The target is a VRR-NUC domain-containing protein from Eubacteriales: MRESELEKKFRLMVRARGGKAYKFVSPGNDGVPDRIVVLPGGRIGFVELKQKGEKPRKLQQYRMRELEALGCLTAVVDGPESAQEAIARIQTQEVENG

The starting antibody Fv, numbered sequentially along each chain, is: VH: QVQLQESGPGLVKPSETLSLTCTVSGFSPNGPGVHWVRQAPGKGLEWLGVIFDDNDNYYNTPFTSRLTISVDTSKNQFSLKLSSVTAADTAVYYCARGYNTQFDHWGQGTLVTVSS VL: EIVLTQSPDFQSVTPKEKVTITCRASQSVFNNLHWYQQKPDQSPKLLIKHRSKRESGIPSRFSGSGSGTDFTLTINSLEAEDAATYYCQQAPYVWTTFGQGTKLEIK

A model of the two together, with the target as the first chain:
Amino acid sequence: MRESELEKKFRLMVRARGGKAYKFVSPGNDGVPDRIVVLPGGRIGFVELKQKGEKPRKLQQYRMRELEALGCLTAVVDGPESAQEAIARIQTQEVENG
Amino acid sequence: QVQLQESGPGLVKPSETLSLTCTVSGFSPNGPGVHWVRQAPGKGLEWLGVIFDDNDNYYNTPFTSRLTISVDTSKNQFSLKLSSVTAADTAVYYCARGYNTQFDHWGQGTLVTVSS
Amino acid sequence: EIVLTQSPDFQSVTPKEKVTITCRASQSVFNNLHWYQQKPDQSPKLLIKHRSKRESGIPSRFSGSGSGTDFTLTINSLEAEDAATYYCQQAPYVWTTFGQGTKLEIK
Repeated sequence: MRESELEKKFRLMVRARGGKAYKFVSPGNDGVPDRIVVLPGGRIGFVELKQKGEKPRKLQQYRMRELEALGCLTAVVDGPESAQEAIARIQTQEVENG
Repeated sequence: QVQLQESGPGLVKPSETLSLTCTVSGFSPNGPGVHWVRQAPGKGLEWLGVIFDDNDNYYNTPFTSRLTISVDTSKNQFSLKLSSVTAADTAVYYCARGYNTQFDHWGQGTLVTVSS
Repeated sequence: EIVLTQSPDFQSVTPKEKVTITCRASQSVFNNLHWYQQKPDQSPKLLIKHRSKRESGIPSRFSGSGSGTDFTLTINSLEAEDAATYYCQQAPYVWTTFGQGTKLEIK
């Protein structure tokens, strides 16, 4: 599956669940994940989209680990199955209260 | 309050194009997708496709060559066109609001009969 | 393509009985399985969302359970007004499908 087709399907899967998959850009901080996913209930995750079989570059991996160290959920999506898994992880993450 | 209502001709001749309109109210332009679902007499529900208010859309695979779904946000209207119809396209056609993967509000449905 | 198979296709039932309807998916749909009730000449009505959550206004005699590929709708103490056709629906991806339906009639 081409990355552009994957992006469309992923965005629509997120929209079907009441969420938004915004393009994530941080000027001066190359390698941030492609998308920030926001789902109902304040559930947020950062998603890197790749063509099937491709892996994040070293800088992208570094940025994802920075976000994880701060307690954020990150995921790599390279097809419909990984897309569903990523969305499910974001939907079911625990949101701490107090 | 959320409302959806289908409208259009009840009779369409074979080989022609079926055209329906779904008029919606009570939800945000940036909100849930609008889906089309049909039901042949005595049969089950069949999903046709979805469209969002920015024209982002997806069609069920068997219909991709014949189906067009569109939106006019200035009129809160969603349209369905199904070309080259046959008797097999006779059904009640529903529009429904899709939110968090379920259809929480449905129109009343409109019967379209494909007959000579 | 995810196929949903409901069982039974039809059941004749007596008021106050417990009724169980199943829905089996050809592959995992996680918890994205919803149930609808449709009475003759009416639009479908959402009953149960996301496997087990009742929609607002739905009586507590309706419950849903299951996970992954096997799901159940239960009606505890059936009432005459529950005579209807019931559909399961999945939407883990962009597209959605429905089961073939289960018709309940009152004896």

All structures and effects on binding here are computed, not measured, and reflect how a prediction judges the interface.

The first design, heavy-chain Tyr58→Met / light-chain Val94→Tyr, comes out behind in the prediction, so the starting antibody remains the reference. Val94 in CDR-L3 rests against target Leu12, which Tyr58 in CDR-H2 only grazes. The variant has no reliable binding pose, and neither mutation can be blamed alone.

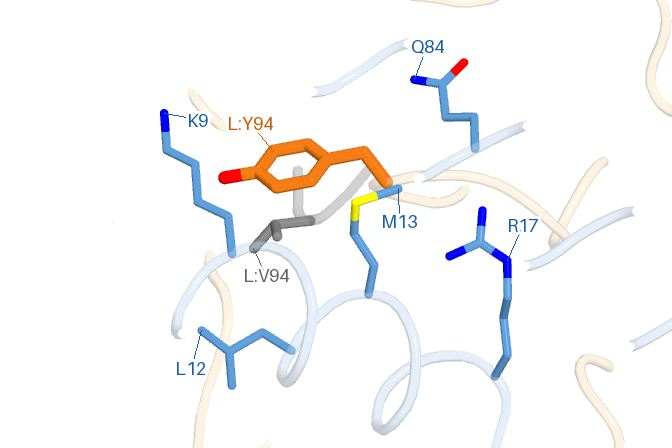
Light-chain Val94→Tyr near target Leu12 and Met13, with the old side chain gray, the new one orange and target residues blue. These views use one predicted model apiece and draw its polar contacts as dashes; the discussion ignores those that don't recur across predictions.

Light-chain Phe30→Tyr is expected to help and becomes the reference. The CDR-L1 phenylalanine lies against target Gln84, and tyrosine reaches Pro80 as well. Light-chain Asn32 gains a hydrogen bond to target Gln84, while light-chain Val94 adds contacts with target Arg15 and Ala16. A ring with a polar tip may suit this partly polar helix surface.

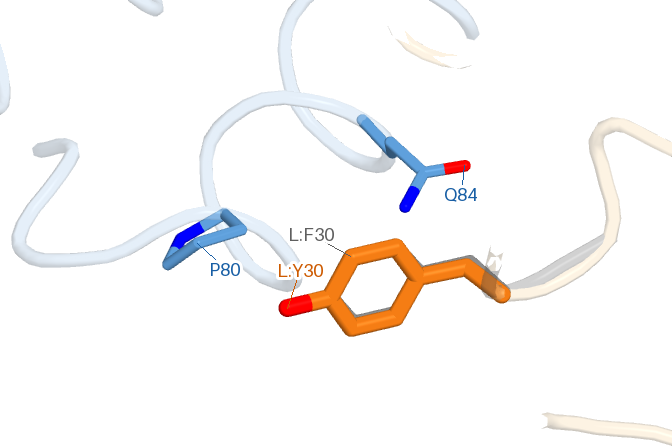
Light-chain Phe30→Tyr beside target Pro80 and Gln84, with the old binder laid onto the new pose.

With heavy-chain Tyr58→Lys / light-chain Tyr30→Met, predicted affinity is about level, and the reference stays. Lys58 loses the tyrosine's contact with target Leu12. The flexible Met30 keeps target Pro80 and Gln84 and adds Glu81, and light-chain Asn31 gains a hydrogen bond to target Gln84. Gains on one chain may offset the loss on the other.

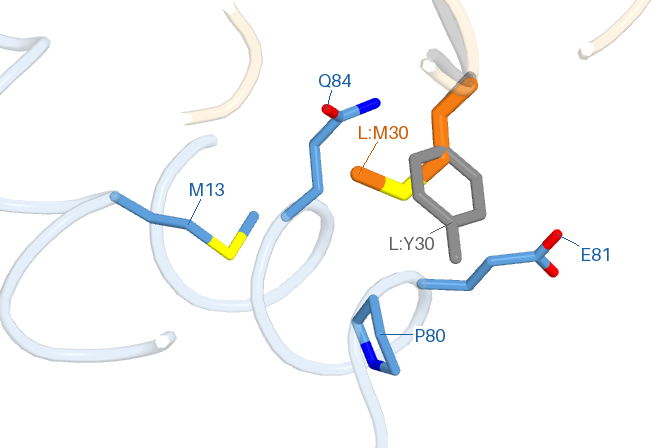
Light-chain Tyr30→Met with target Pro80, Glu81 and Gln84.

Light-chain Asn31→His / Tyr93→Arg is predicted to destabilize the complex greatly and is dropped. Asn31 only brushes target Gln84, but Tyr93 in CDR-L3 lies across target Lys9, Leu12 and Met13. No dependable pose emerges. A positive charge plausibly fits poorly on a hydrophobic patch beside a lysine, though the histidine may contribute.

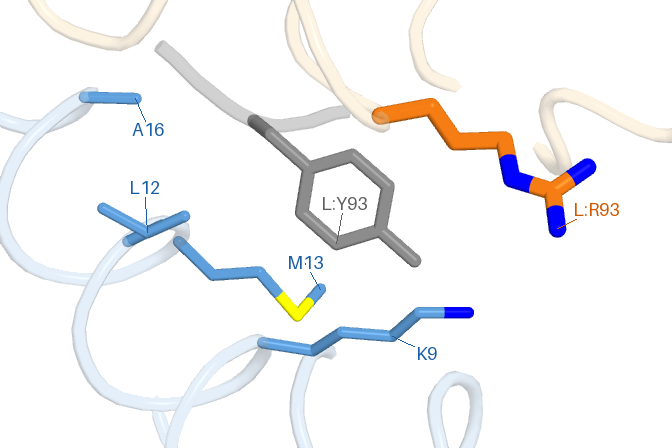
Light-chain Tyr93→Arg, laid onto the reference pose, near target Lys9, Leu12 and Met13.

Heavy-chain Phe52→Tyr / light-chain Val94→Ala comes out ahead in the prediction, and both mutations are kept. Tyr52 in CDR-H2 retains the ring's contact with target Arg15 and adds Leu12, while Ala94 touches only target Leu12. The pose shifts, forming salt bridges from heavy-chain Asp53 and Asp56 to target Arg15 and Arg11, respectively, and a backbone hydrogen bond from heavy-chain Asn100 to target Ala16. Heavy-chain Asp54 lets go of target Lys20, and light-chain Tyr30 and Asn32 lose their links to target Pro80 and Arg17. The smaller alanine may allow this resettling, but the two effects cannot be separated.

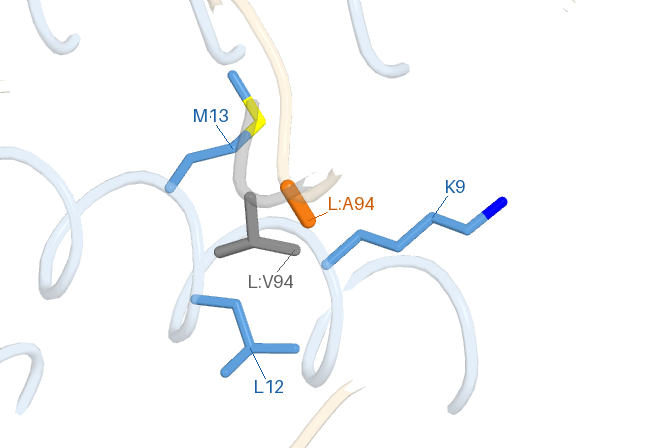
Light-chain Val94→Ala near target Lys9, Leu12 and Met13, with the old binder laid onto the new pose.

For heavy-chain Asp54→Glu / Asp56→Asn, predicted affinity falls sharply, and the reference stands. Both CDR-H2 aspartates form salt bridges with target Arg15, and Asp56 also pairs with target Arg11. The variant cannot be placed with confidence. Lengthening one acid while neutralizing the other probably spoils the match to these arginines.

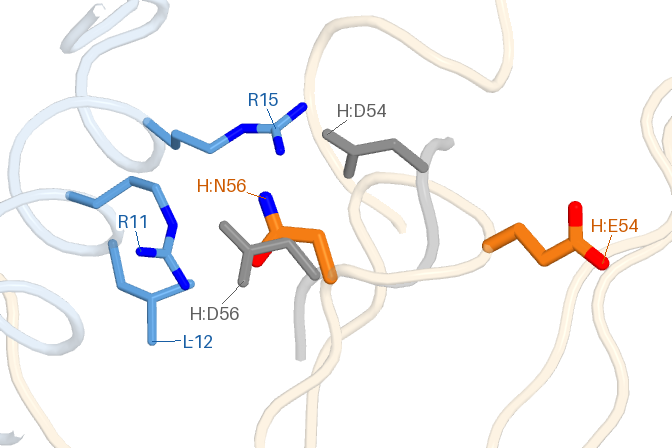
Heavy-chain Asp54→Glu / Asp56→Asn, laid onto the reference pose, facing target Arg11 and Arg15.

Heavy-chain Asn30→Trp / heavy-chain Asp54→Gln / light-chain Trp95→Tyr is expected to hurt badly and is discarded. In the reference, Asn30 in CDR-H1 skims target Arg15 and Lys20, Asp54 pairs with target Arg15, and Trp95 leans on target Lys9. Losing the acid is one plausible cause, but three mutations and no trustworthy pose leave the question open.

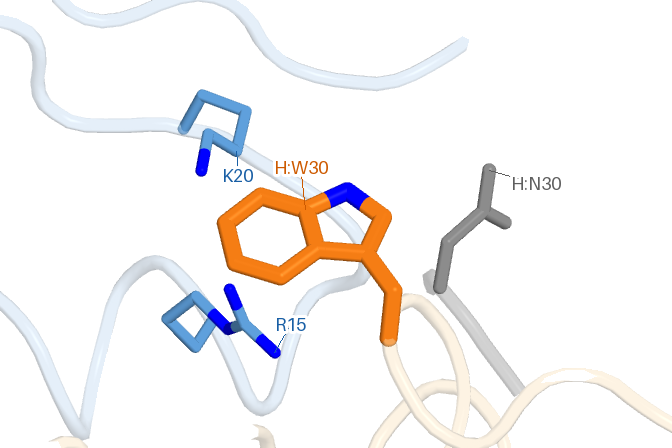
Heavy-chain Asn30→Trp near target Arg15 and Lys20.

Light-chain Ala94→Gln lands far behind in the prediction, so alanine stays. Its methyl group sits against target Leu12, whereas the glutamine variant finds no convincing pose. A longer, polar side chain probably cannot fit against this hydrophobic spot.

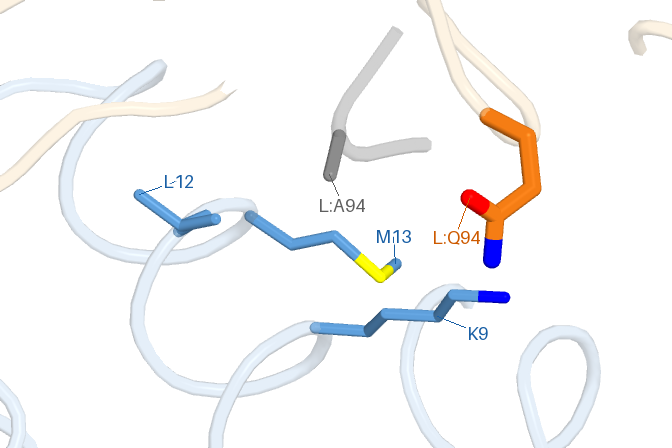
Light-chain Ala94→Gln, laid onto the reference pose, beside target Lys9, Leu12 and Met13.

Heavy-chain Asn100→His, in CDR-H3, is predicted to destabilize the complex strongly and is not kept. The backbone hydrogen bond to target Ala16 survives, but the residue trades a hydrogen bond with target Gln91 for contact with Arg17. Heavy-chain Tyr99 gains target Gly18, while heavy-chain Asp53 loses its salt bridge to target Arg15 and heavy-chain Thr101 comes off target Arg17. The new packing apparently does not repay the lost polar interactions.

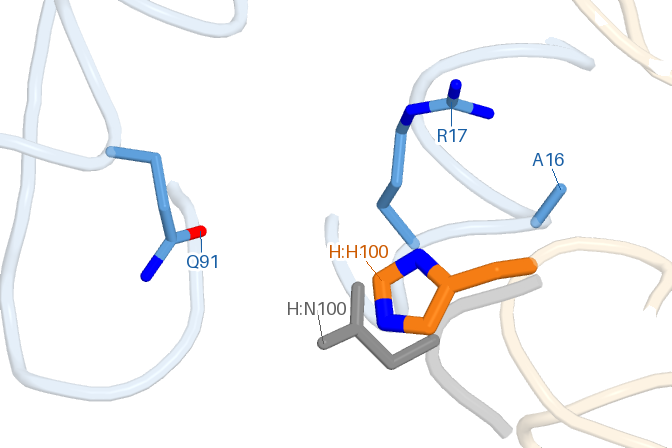
Heavy-chain Asn100→His with target Ala16, Arg17 and Gln91.

With light-chain Asn32→Asp, predicted affinity rises, giving a new reference. Either residue makes only glancing contact with target Arg17 and Gln84, so direct contacts do not explain the gain, although attraction between the acid and the arginine could. Elsewhere, heavy-chain Tyr99 meets target Gly18 and light-chain Ala94 meets target Met13. Heavy-chain Thr101 loses its backbone bond to target Ala16 and its contact with Arg17.

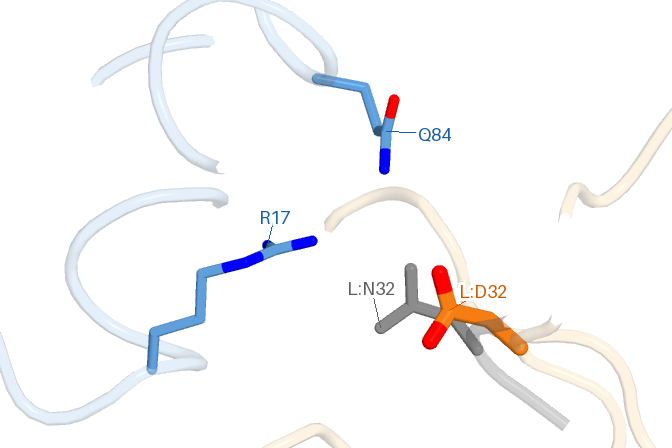
Light-chain Asn32→Asp near target Arg17 and Gln84.

Heavy-chain Asp56→Thr makes little difference in the prediction, and aspartate is retained. Threonine gives up the salt bridges to target Arg11 and Arg15 and touches Leu12 instead. Hydrogen bonds appear from heavy-chain Gly31, Asn100 and Thr101 to target Arg15, Gln91 and Ala16, respectively, while the recently gained contacts with target Gly18 and Met13 disappear. This charge seems dispensable when other interactions compensate.

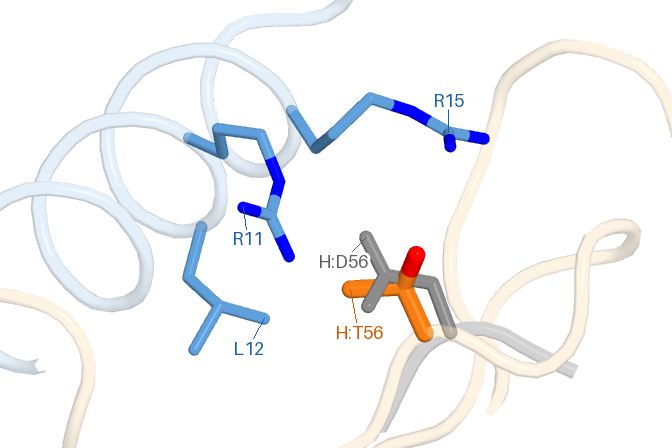
Heavy-chain Asp56→Thr with target Arg11, Leu12 and Arg15.

Light-chain Ala94→Met is expected to hurt severely and is set aside. Alanine nestles against target Leu12 and Met13, and methionine leaves the pose uncertain. Since a hydrophobic replacement fares poorly just as glutamine does, size is the likelier problem.

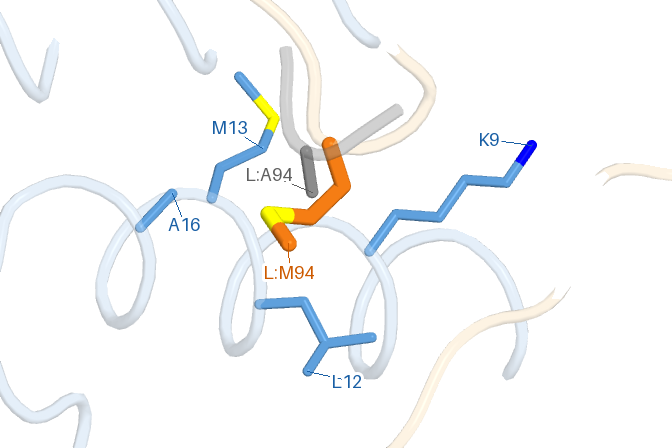
Light-chain Ala94→Met near target Leu12, Met13 and Ala16.

Heavy-chain Thr101→Trp / light-chain Tyr93→Phe comes out well behind in the prediction, leaving the reference unchanged. Trp101 presses on target Ala16, which threonine hardly reaches, and heavy-chain Tyr58 gains target Lys8. Phe93 keeps target Met13 and Pro80 but loses Gln84. The missing hydroxyl or the bulky indole could be responsible, though these modest contact changes do not explain so large a drop.

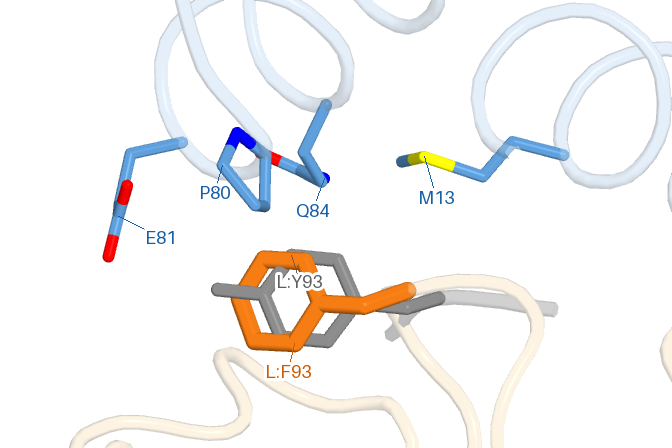
Light-chain Tyr93→Phe with target Met13, Pro80 and Gln84.

After light-chain Tyr30→Leu, predicted affinity falls, so tyrosine remains. Both residues touch target Gln84, but light-chain Ala94 loses target Met13. Short, branched leucine may cover this surface less well than tyrosine or the longer methionine.

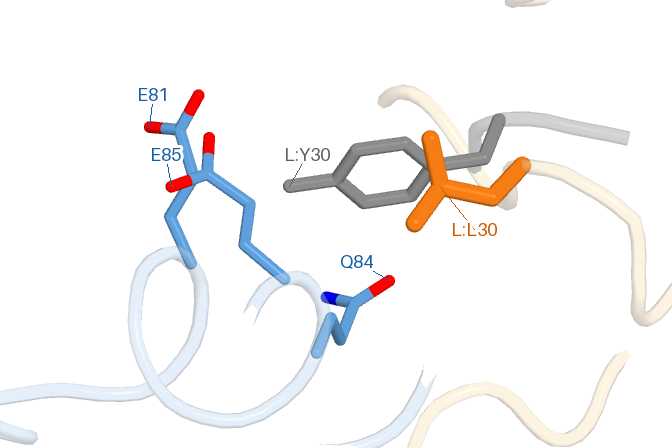
Light-chain Tyr30→Leu beside target Glu81, Gln84 and Glu85.

Heavy-chain Tyr52→His is predicted to destabilize the complex and is not adopted. Histidine still lies against target Arg15 but no longer reaches Leu12. The smaller, more polar ring probably offers this helix less packing surface.

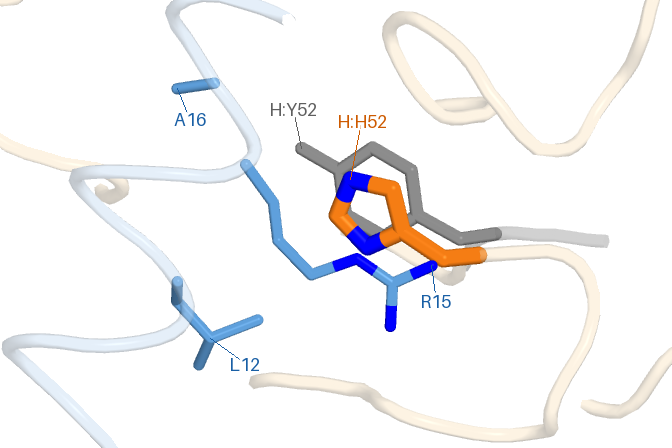
Heavy-chain Tyr52→His with target Leu12, Arg15 and Ala16.

Heavy-chain Pro32→Tyr / heavy-chain Thr101→Leu / light-chain Ala91→Asn is predicted to stabilize the complex, and all three mutations are carried forward. Where threonine only grazes target Ala16, Leu101 makes a backbone hydrogen bond to it and packs against both it and target Arg17. The other two positions make no lasting target contact before or after. Heavy-chain Tyr58 gains contact with target Lys8 and a hydrogen bond to Arg11, and light-chain Tyr93 reaches target Glu81. Heavy-chain Tyr99 and light-chain Trp95 lose target Gly18 and Lys9, respectively. Leucine makes the most visible difference, but no design isolates its effect.

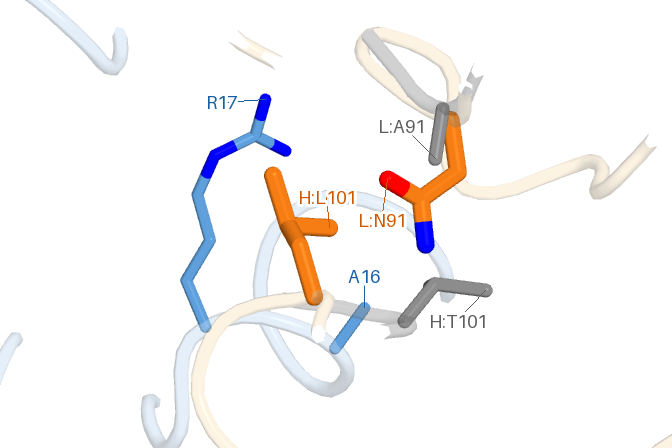
Heavy-chain Thr101→Leu / light-chain Ala91→Asn near target Ala16 and Arg17.

This last design is the best overall, far ahead of the start in the prediction and with a confidently modelled interface: VH: QVQLQESGPGLVKPSETLSLTCTVSGFSPNGYGVHWVRQAPGKGLEWLGVIYDDNDNYYNTPFTSRLTISVDTSKNQFSLKLSSVTAADTAVYYCARGYNLQFDHWGQGTLVTVSS VL: EIVLTQSPDFQSVTPKEKVTITCRASQSVYNDLHWYQQKPDQSPKLLIKHRSKRESGIPSRFSGSGSGTDFTLTINSLEAEDAATYYCQQNPYAWTTFGQGTKLEIK

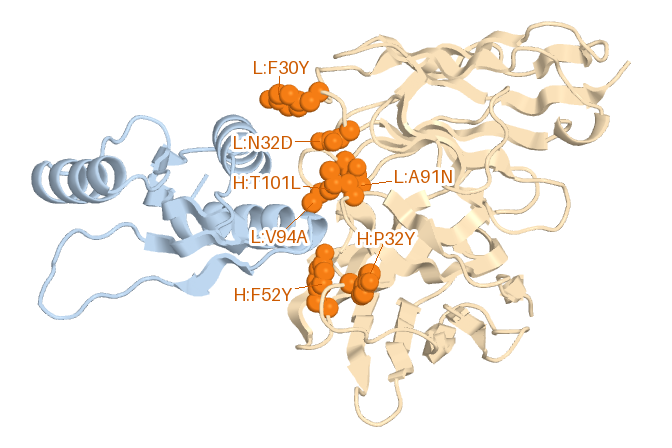
The final complex, with the target pale blue, the binder pale orange and side chains that differ from the start as orange spheres.

The predictions favor a binder that covers the target's hydrophobic Leu12, Met13 and Ala16 and meets the surrounding arginines with acids. In the final model, heavy-chain Asp54 pairs with target Arg15, light-chain Asp32 with target Arg17, and heavy-chain Asp56 with target Arg11 and Arg15, although threonine does about as well at that last position. Tyrosines at heavy-chain 52 and 58 lie along the same helix, while those at light-chain 30 and 93 cover the region around target Gln84. Heavy-chain Asn100 and Leu101 hold target Ala16 through backbone hydrogen bonds, and the backbone of light-chain Pro92 bonds to target Arg17.

Light-chain 94 is best kept small. The predictions also disfavor histidine at heavy-chain 52 or 100 and leucine at light-chain 30. Replacing heavy-chain Asp54 or light-chain Tyr93 looks risky too, though that evidence comes only from combined mutations.